# Antibody replacements against Kti12

The target is the tRNA uridine 5-carbamoylmethylation protein Kti12 from Duganella, possibly a single domain of it.

Target sequence: MSTSQQRAVYEFYTQNIKSTIGLRGFSLQLRVEKAATLDELRQLRDPFVEAVQKAKGRDKAALLAQQLDALLNDPD

Starting Fv, with heavy (HC) and light (LC) chains each numbered sequentially: VH: EVQLVQSGAEVKKPGESLKISCKGSGYSFTDYLIGWVRQMPGEGLEWLGIIYTRDGVAKYSPSFQGQVTISVDKSINTAYLHWSSLKASDTAMYFCARTFDEDLEDPELGIAFDPWGQGTLVTVSS VL: EIQMTQSPSTLSASVGDRVTITCRASQSISSYLAWYQQKPGKAPKLLIYKASSLQSGVPSRFSASGSGTEFTLTISGLQPDDFATYYCQQYDGLSIAFGQGTKVEIK

Modelled complex:
């Protein structure tokens, strides 16, 4: 049972893992694909932000965290 | 030179187990994914699954889920494809392939393949 | 699962011809599509990645275009070395699917 918020968060993760984290994001992307609920997607926030920081540095991680938090806190 | 070298051809009987190998060299093995692709005689390419060599987490094609096991031994830069009980319908050429990355300094998650192993022919007959 | 359909399945052509192979995805895959060449008894060889980018070492007579659901591979001025089977492959996300292949044969 997907919501438009859940779909938006899923698409955000998928696009940014692919373009920003790259191949090292494979296991994280697999967790995104297995997530069945918004709560499960929310649990991936901190691992995602940490992976972006490792791949692209602190400034990129802060930018994407802000965008992700907006999606996570924006009810349909 | 980046290479994937596969184990040699196999002739087996139905019900036997088999593990074929794919050894990577010339690159940092744990930085890439390895995919396995089947080609039945006279037919096209079929994706079986892909594994991240660093942590051993695999994703399988739905068509092959539960039929084969993909694994890795990163201490010897080797990926494996394993059957616990072979069937005659498993007769095929099996390729391993490494994920392609056009920018090694800023890699993007891309699951196109280059290079490929030379293939392992598996023949299963009574 | 995303289905990939190639057309034609077989194509007869002569040296010097311009040939076009089409690949259609069952849903949008953006530009995440690769093209491979395979000769009998050999592993596939990557020709094109991200729908239109030519892999290093691939002759410039190979070109490709498309996005979304429709993609083409074109060989301009077919050479003897180009008689082979060609496969498209989608890689949007972690799902992988190949087209069924297009065999390019001598007319």
């Amino acid at each position: 049972m997907s919501t438009s918020q859940q779909r938006a968060v899923y698409e955000f993760y998928t696009q940014n893992i692919k373009s920003t984290i790259g191949l090292r994001g494979f296991s994280l992307q697999l967790r995104v694909e297995k997530a069945a609920t918004l709560d499960e997607l929310r649990q991936l926030r901190d691992p995602f932000v940490e992976a972006v920081q490792k791949a692209k540095g602190r400034d990129k991680a802060a930018l994407l965290a802000q965008q992700l938090d907006a999606l996570l806190n924006d009810p349909d | 030179e980046v290479q994937l070298v596969q184990s040699g051809a196999e002739v087996k009987k139905p019900g036997e187990s088999l593990k074929i190998s794919c050894k990577g060299s010339g690159y940092s093995f744990t930085d890439y994914l390895i995919g396995w692709v089947r080609q039945m005689p006279g037919e096209g390419l079929e994706w079986l699954g892909i594994i991240y060599t660093r942590d051993g987490v695999a994703k399988y094609s739905p068509s092959f889920q539960g039929q084969v096991t993909i694994s890795v031994d990163k201490s010897i830069n080797t990926a494996y494809l394993h059957w616990s009980s072979l069937k005659a319908s498993d007769t095929a050429m099996y390729f391993c392939a490494r994920t392609f990355d056009e920018d090694l300094e800023d890699p993007e998650l891309g699951i196109a393949f280059d290079p490929w192993g030379q293939g392992t022919l598996v023949t299963v007959s009574s | 699962e995303i289905q990939m359909t190639q057309s034609p399945s077989t194509l007869s052509a002569s040296v010097g011809d311009r040939v076009t192979i089409t690949c259609r995805a069952s849903q949008s895959i953006s530009s995440y599509l690769a093209w491979y060449q395979q000769k009998p008894g050999k592993a596939p060889k990557l020709l094109i990645y991200k729908a239109s980018s030519l892999q290093s070492g691939v002759p410039s007579r190979f070109s490709a275009s498309g996005s979304g659901t429709e993609f083409t591979l074109t060989i301009s001025g077919l050479q003897p070395d180009d008689f082979a089977t060609y496969y498209c492959q989608q890689y949007d996300g972690l799902s992988i699917a190949f087209g069924q292949g297009t065999k390019v044969e001598i007319k």

Every structure and binding effect here is computed, not measured.

## The surface around target Phe26 and Lys18

Round 1 combines HC L33V with LC Y32G/L94Q, and the predicted effect is strongly negative. In the starting design, HC Leu33 rests on target Phe26, LC Tyr32 lies against target Lys18, and LC Leu94 covers target Phe26, Gln29 and Leu30. The variant cannot be placed reliably. All three replacements remove nonpolar surface, a plausible cause, though their shares cannot be separated. The starting design remains the template.

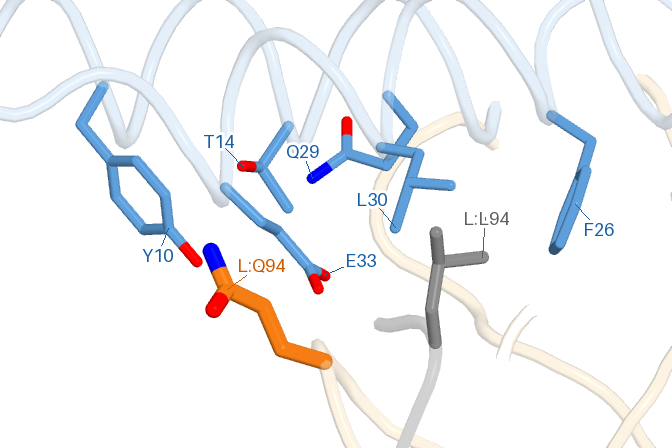
LC L94Q near target Phe26, Gln29 and Leu30, with the old side chain gray, the new one orange and target residues blue. In every panel, a dashed line is a polar contact in that particular model; the text goes by what most predictions agree on, which may be fewer bonds.

Round 2, HC V57Y with LC G93N, is inferior by the score. HC Val57 only grazes target Phe26, Ser27 and Leu30, as LC Gly93 does target Lys18. Both replacements add bulk where contact is sparse, but without a dependable structure the contacts do not explain the loss. Neither is kept.

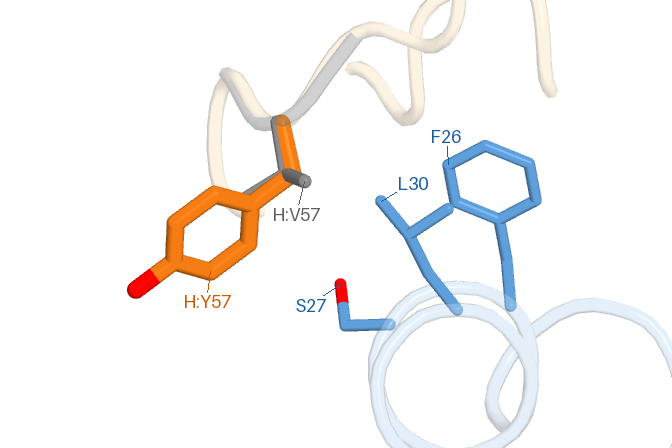
HC V57Y beside target Phe26, Ser27 and Leu30.

With HC L33F/D55Q in round 3, the modelled interaction gets much weaker. In the template, HC Leu33 touches target Phe26 and HC Asp55 hydrogen-bonds to target Ser27; the variant's position is uncertain. Glutamine is longer than aspartate and uncharged, so it may fit that bond poorly, although the ring at HC position 33 arrives at the same time. The template stands.

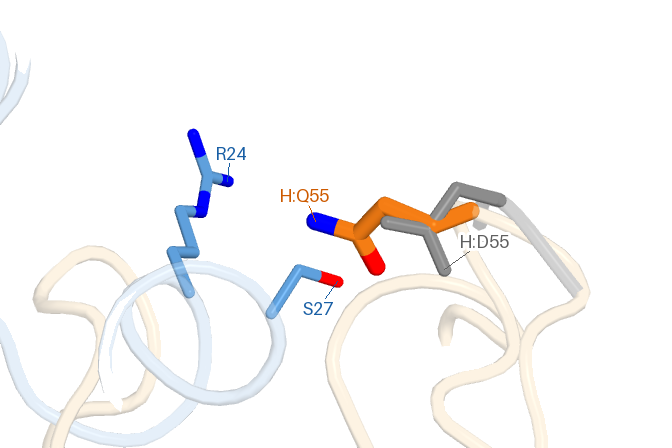
HC D55Q with target Arg24 and Ser27.

Round 4 introduces HC T99N/L104M with LC G93Y, and the predicted effect is positive. Where glycine offered almost nothing, LC Tyr93 lies against target Lys18, Leu23 and Gln29 and hydrogen-bonds to the backbone of target Gly22. Tyrosine seems suited here because its ring can cover aliphatic side chains while its hydroxyl reaches the loop between two helices.

HC Asn99 keeps only a trace of threonine's contact with target Leu23, and HC position 104 has no consistent partner before or after. HC Leu109 also loses its backbone hydrogen bond to target Lys18, and LC Leu94 leaves target Leu30. The tyrosine is thus the likeliest source of the gain, though it is not tested alone. All three replacements enter the template.

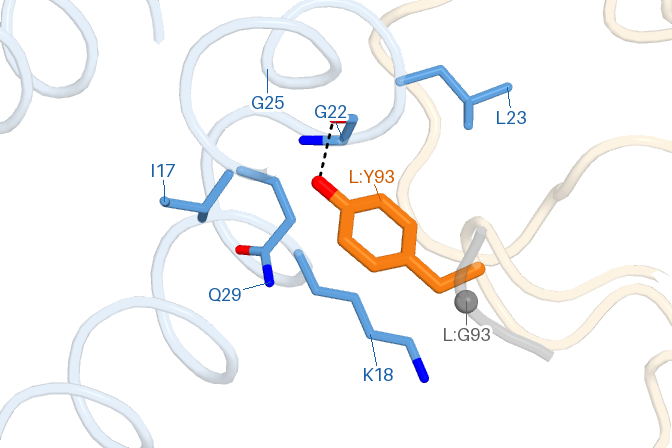
LC G93Y among target Lys18, Gly22, Leu23 and Gln29.

In round 5, HC L33F/I50F/Y52Q leaves the modelled interaction about the same. Like the residues they replace, all three touch target Phe26, and HC Phe33 retains leucine's contact with target Leu23. HC Gln52 adds a hydrogen bond to target Ser27, while HC Val57 and Ile111 gain contacts with target Phe26 and Leu23, respectively. The cradle around target Phe26 appears to accept different linings, but the extra contacts bring no clear benefit, and the template is unchanged.

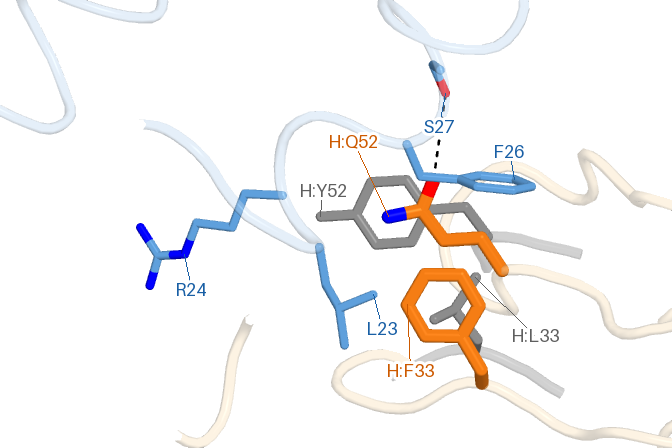
HC Y52Q and L33F around target Leu23, Phe26 and Ser27.

## CDR-H3 and the neighboring loops

Round 6 tests HC D55S/L109I, which is far inferior by the score. In the template, HC Asp55 bonds to target Ser27 and HC Leu109 merely brushes target Leu23. No trustworthy complex emerges, and the pair is dropped. Both variants lacking HC Asp55 fare badly, suggesting that its length or charge matters, though each carries another replacement.

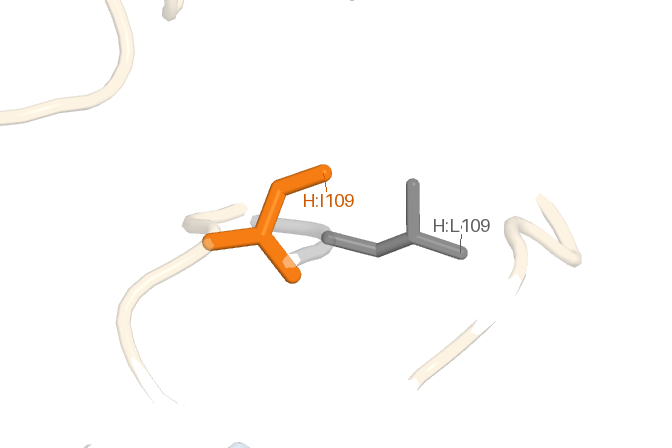
HC L109I, with no target residue near enough to be drawn.

For HC V57T/M104L/E105W in round 7, the predicted effect is sharply negative. HC Val57 sits against target Ser27, whereas HC Met104 and Glu105 have no lasting target contact. With the variant's placement unresolved, these contacts explain little. Exchanging a charged residue for bulky tryptophan might reshape CDR-H3. The template is retained.

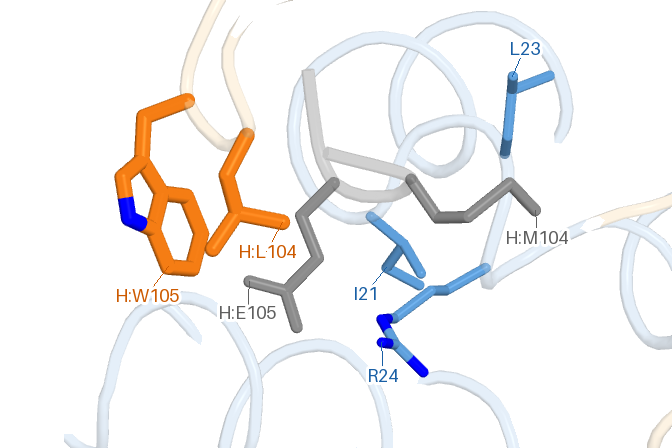
HC E105W and M104L near target Ile21, Leu23 and Arg24.

Round 8 joins HC D101E/I111L to LC L94H, and the modelled interaction gets weaker. The antibody binds in a different orientation. HC Glu101 forms a salt bridge with target Lys34, where aspartate had no regular partner, and HC Leu111 meets target Leu23, Arg24 and Ser27, where isoleucine only skimmed Leu23. However, LC position 94 leaves target Phe26 and Gln29 for Ala55. The new contacts apparently do not compensate for the lost arrangement, and nothing is carried forward.

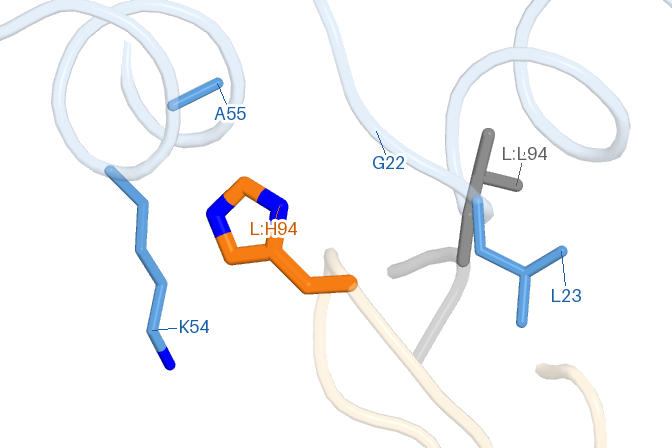
LC L94H with target Gly22, Leu23, Lys54 and Ala55.

HC E105Y/P107L/I111V, in round 9, is far inferior by the score. The template's HC Pro107 rests on target Ser19, HC Ile111 lightly touches target Leu23, and HC Glu105 has no stable partner. The variant has no convincing binding mode and is set aside. Proline restricts the backbone, so its loss may loosen the loop; as in round 7, the negative charge at HC position 105 also disappears.

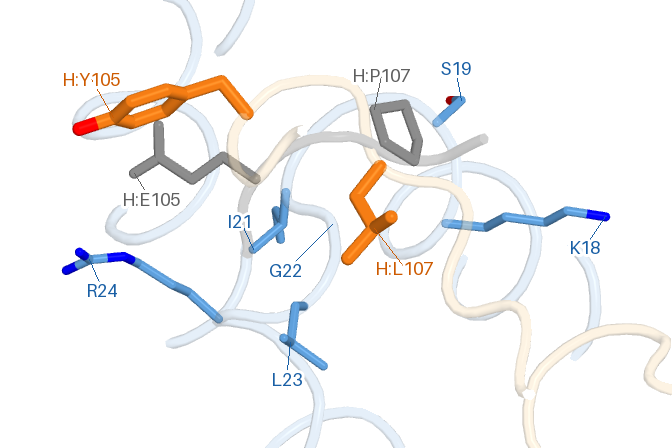
HC P107L and E105Y beside target Ser19, Leu23 and Arg24.

## CDR-L3 and its heavy-chain partners

Round 10 brings HC Y52W/I111T with LC D92H, for a large negative predicted effect. In the template, HC Tyr52 contacts target Phe26, HC Ile111 just reaches target Leu23, and LC Asp92 forms a salt bridge with target Lys18. Mostly neutral histidine cannot reproduce that charge pair, and tryptophan may crowd the target's ring. Both ideas are inferences, since the variant lacks a reliable structure. The template stays.

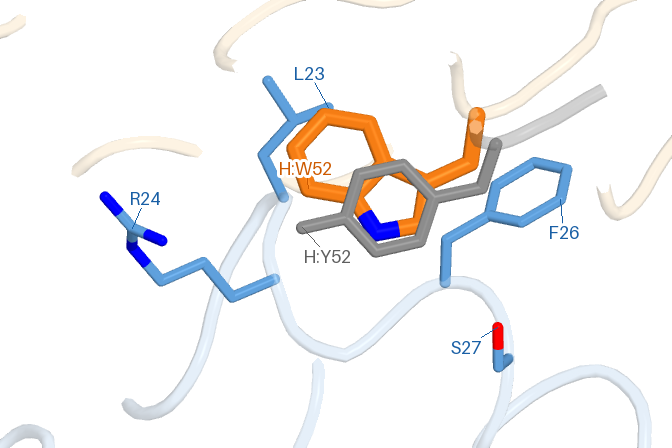
HC Y52W near target Arg24, Phe26 and Ser27.

In round 11, HC M104L with LC Y93E makes the modelled interaction weaker. The binding orientation shifts, and tyrosine's contacts around target Gly22 give way to a backbone-to-backbone hydrogen bond between LC Glu93 and target Leu23, plus contact with target Lys54. HC position 104, previously unengaged, meets target Arg31 and Glu40. The shift fits the idea that the aromatic ring helps locate the antibody. Neither replacement is adopted.

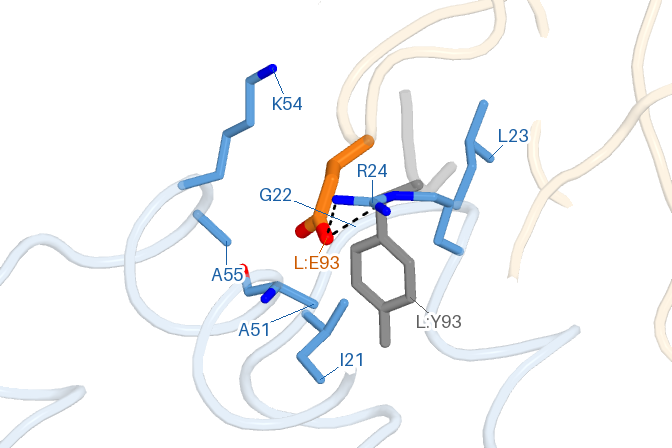
LC Y93E with target Gly22, Leu23 and Lys54.

Round 12 pairs HC Y52R/V57L with LC L94Y and is markedly inferior by the score. Beforehand, HC Tyr52 and LC Leu94 both touch target Phe26, the latter also reaching target Gln29, and HC Val57 meets target Ser27. Afterwards the complex is poorly defined. Arginine may be unwelcome near target Arg24, and tyrosine may be too large for LC position 94. The template is unchanged.

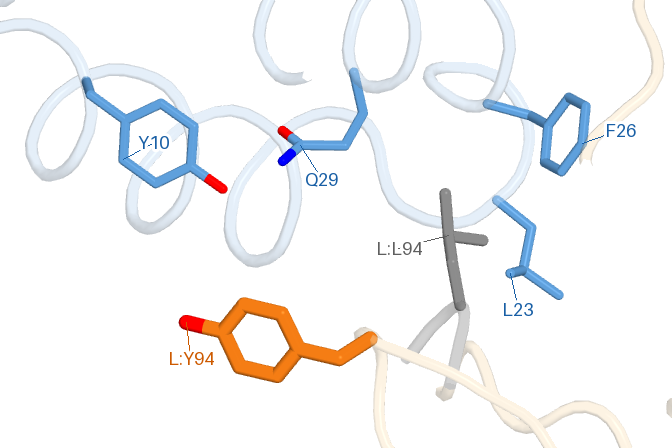
LC L94Y among target Tyr10, Leu23, Phe26 and Gln29.

With HC N99E and LC Y93M in round 13, the modelled interaction becomes far weaker. No credible placement results, and both are discarded. Methionine has neither the ring that LC Tyr93 lays against target Lys18, Leu23 and Gln29 nor the hydroxyl for target Gly22. Glutamate may also put a poorly solvated charge where HC Asn99 grazes target Leu23.

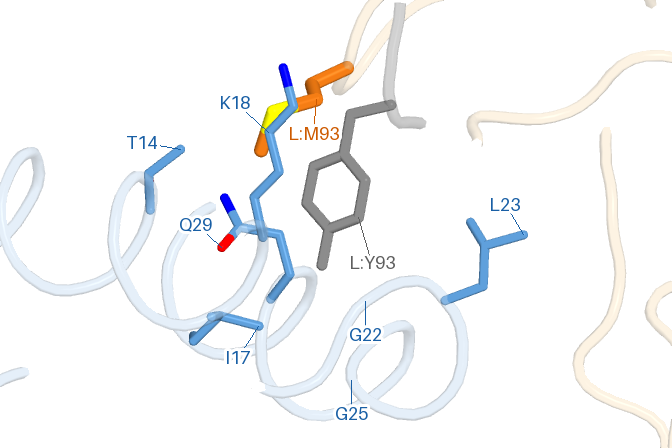
LC Y93M near target Lys18, Gly22, Leu23 and Gln29.

## The patch at target Leu23 and Phe26

Round 14 applies HC L33V/D101S, and the result is superior by the score. HC Val33 keeps leucine's contacts with target Leu23 and Phe26, and HC position 101 has no persistent contact as either residue. Elsewhere, HC Val57 gains target Phe26 as HC Lys59 loses it, and LC Tyr93 reaches target Ile17. The replaced residues' own contacts do not explain the gain, which may come from an adjustment of the loops. Valine's acceptance here also cautions against blaming it alone for round 1. Both replacements join the template.

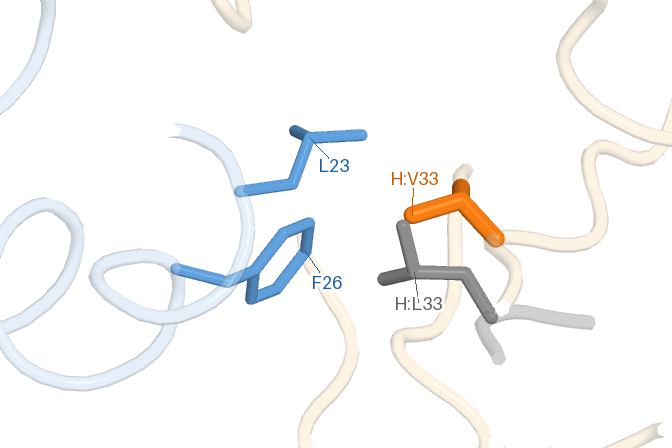
HC L33V beside target Leu23 and Phe26.

Round 15 combines HC V33L with LC L94I, and the modelled interaction gets stronger. The restored HC Leu33 touches target Leu23 and Phe26, as valine did. LC Ile94 preserves leucine's contacts with target Phe26 and Gln29 and adds target Glu33, perhaps because its different branching fits this helix face. HC Val57 moves from target Phe26 to Ser27. Target Arg24 now contacts HC Met104 and forms a salt bridge with HC Glu105, so some of the benefit may arise away from the replacements. Both are kept.

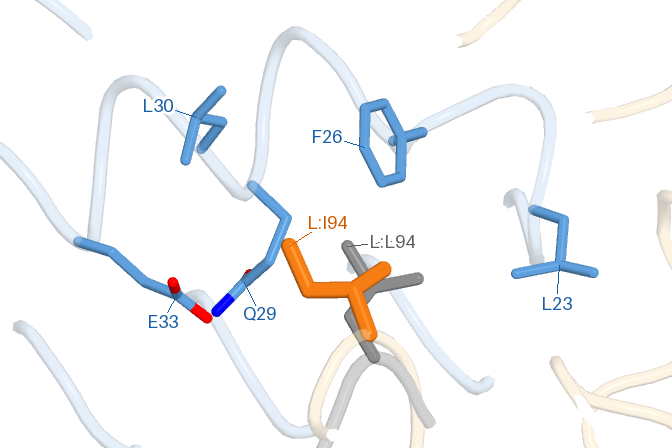
LC L94I with target Phe26, Gln29 and Glu33.

## The whole interface

The round 15 design is the best overall, carrying HC T99N/D101S/L104M and LC G93Y/L94I. It is far superior to the start by the score, and its interface is predicted with moderate confidence.

Final sequence: VH: EVQLVQSGAEVKKPGESLKISCKGSGYSFTDYLIGWVRQMPGEGLEWLGIIYTRDGVAKYSPSFQGQVTISVDKSINTAYLHWSSLKASDTAMYFCARNFSEDMEDPELGIAFDPWGQGTLVTVSS VL: EIQMTQSPSTLSASVGDRVTITCRASQSISSYLAWYQQKPGKAPKLLIYKASSLQSGVPSRFSASGSGTEFTLTISGLQPDDFATYYCQQYDYISIAFGQGTKVEIK

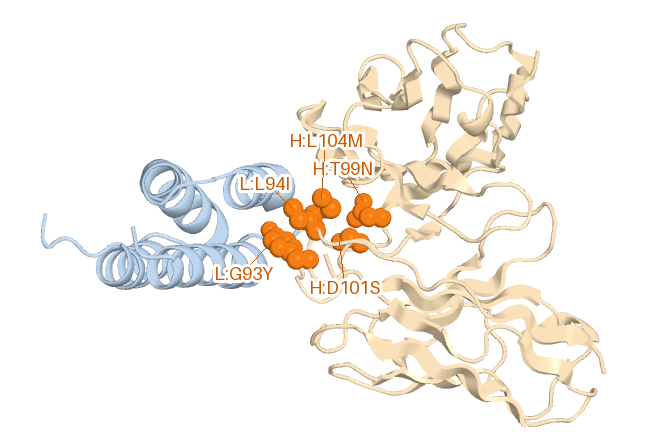
The final complex, with the target pale blue, the binder pale orange and side chains that differ from the start as orange spheres.

The predictions favor a largely nonpolar cradle for target Leu23 and Phe26, built from HC Leu33, Ile50, Tyr52 and Ile111 with LC Ile94. HC position 33 accepts leucine, valine or phenylalanine in suitable company, while LC position 94 does best with a branched aliphatic side chain. At LC position 93 they favor tyrosine, which spans target Ile17, Lys18, Leu23 and Gln29 and bonds to the target's Gly22 backbone.

Around this center, they favor complementary polar partners: LC Asp92 for target Lys18, with LC Tyr32 alongside; HC Glu105 for target Arg24; HC Lys59 for target Glu33; and HC Asp55 for target Ser27. In CDR-H3, HC Pro107 rests on target Ser19, and HC Met104 makes backbone hydrogen bonds with target Leu23 and Arg24. HC Arg54 remains near the like charge of target Arg24, an untested possible liability.

Because the replacements come in groups, the cautions are tentative. The predictions argue against removing those acidic partners, giving up the ring at LC position 93 or the proline at HC position 107, and placing polar or aromatic side chains at LC position 94. They also disfavor new contacts that come at the cost of this binding orientation.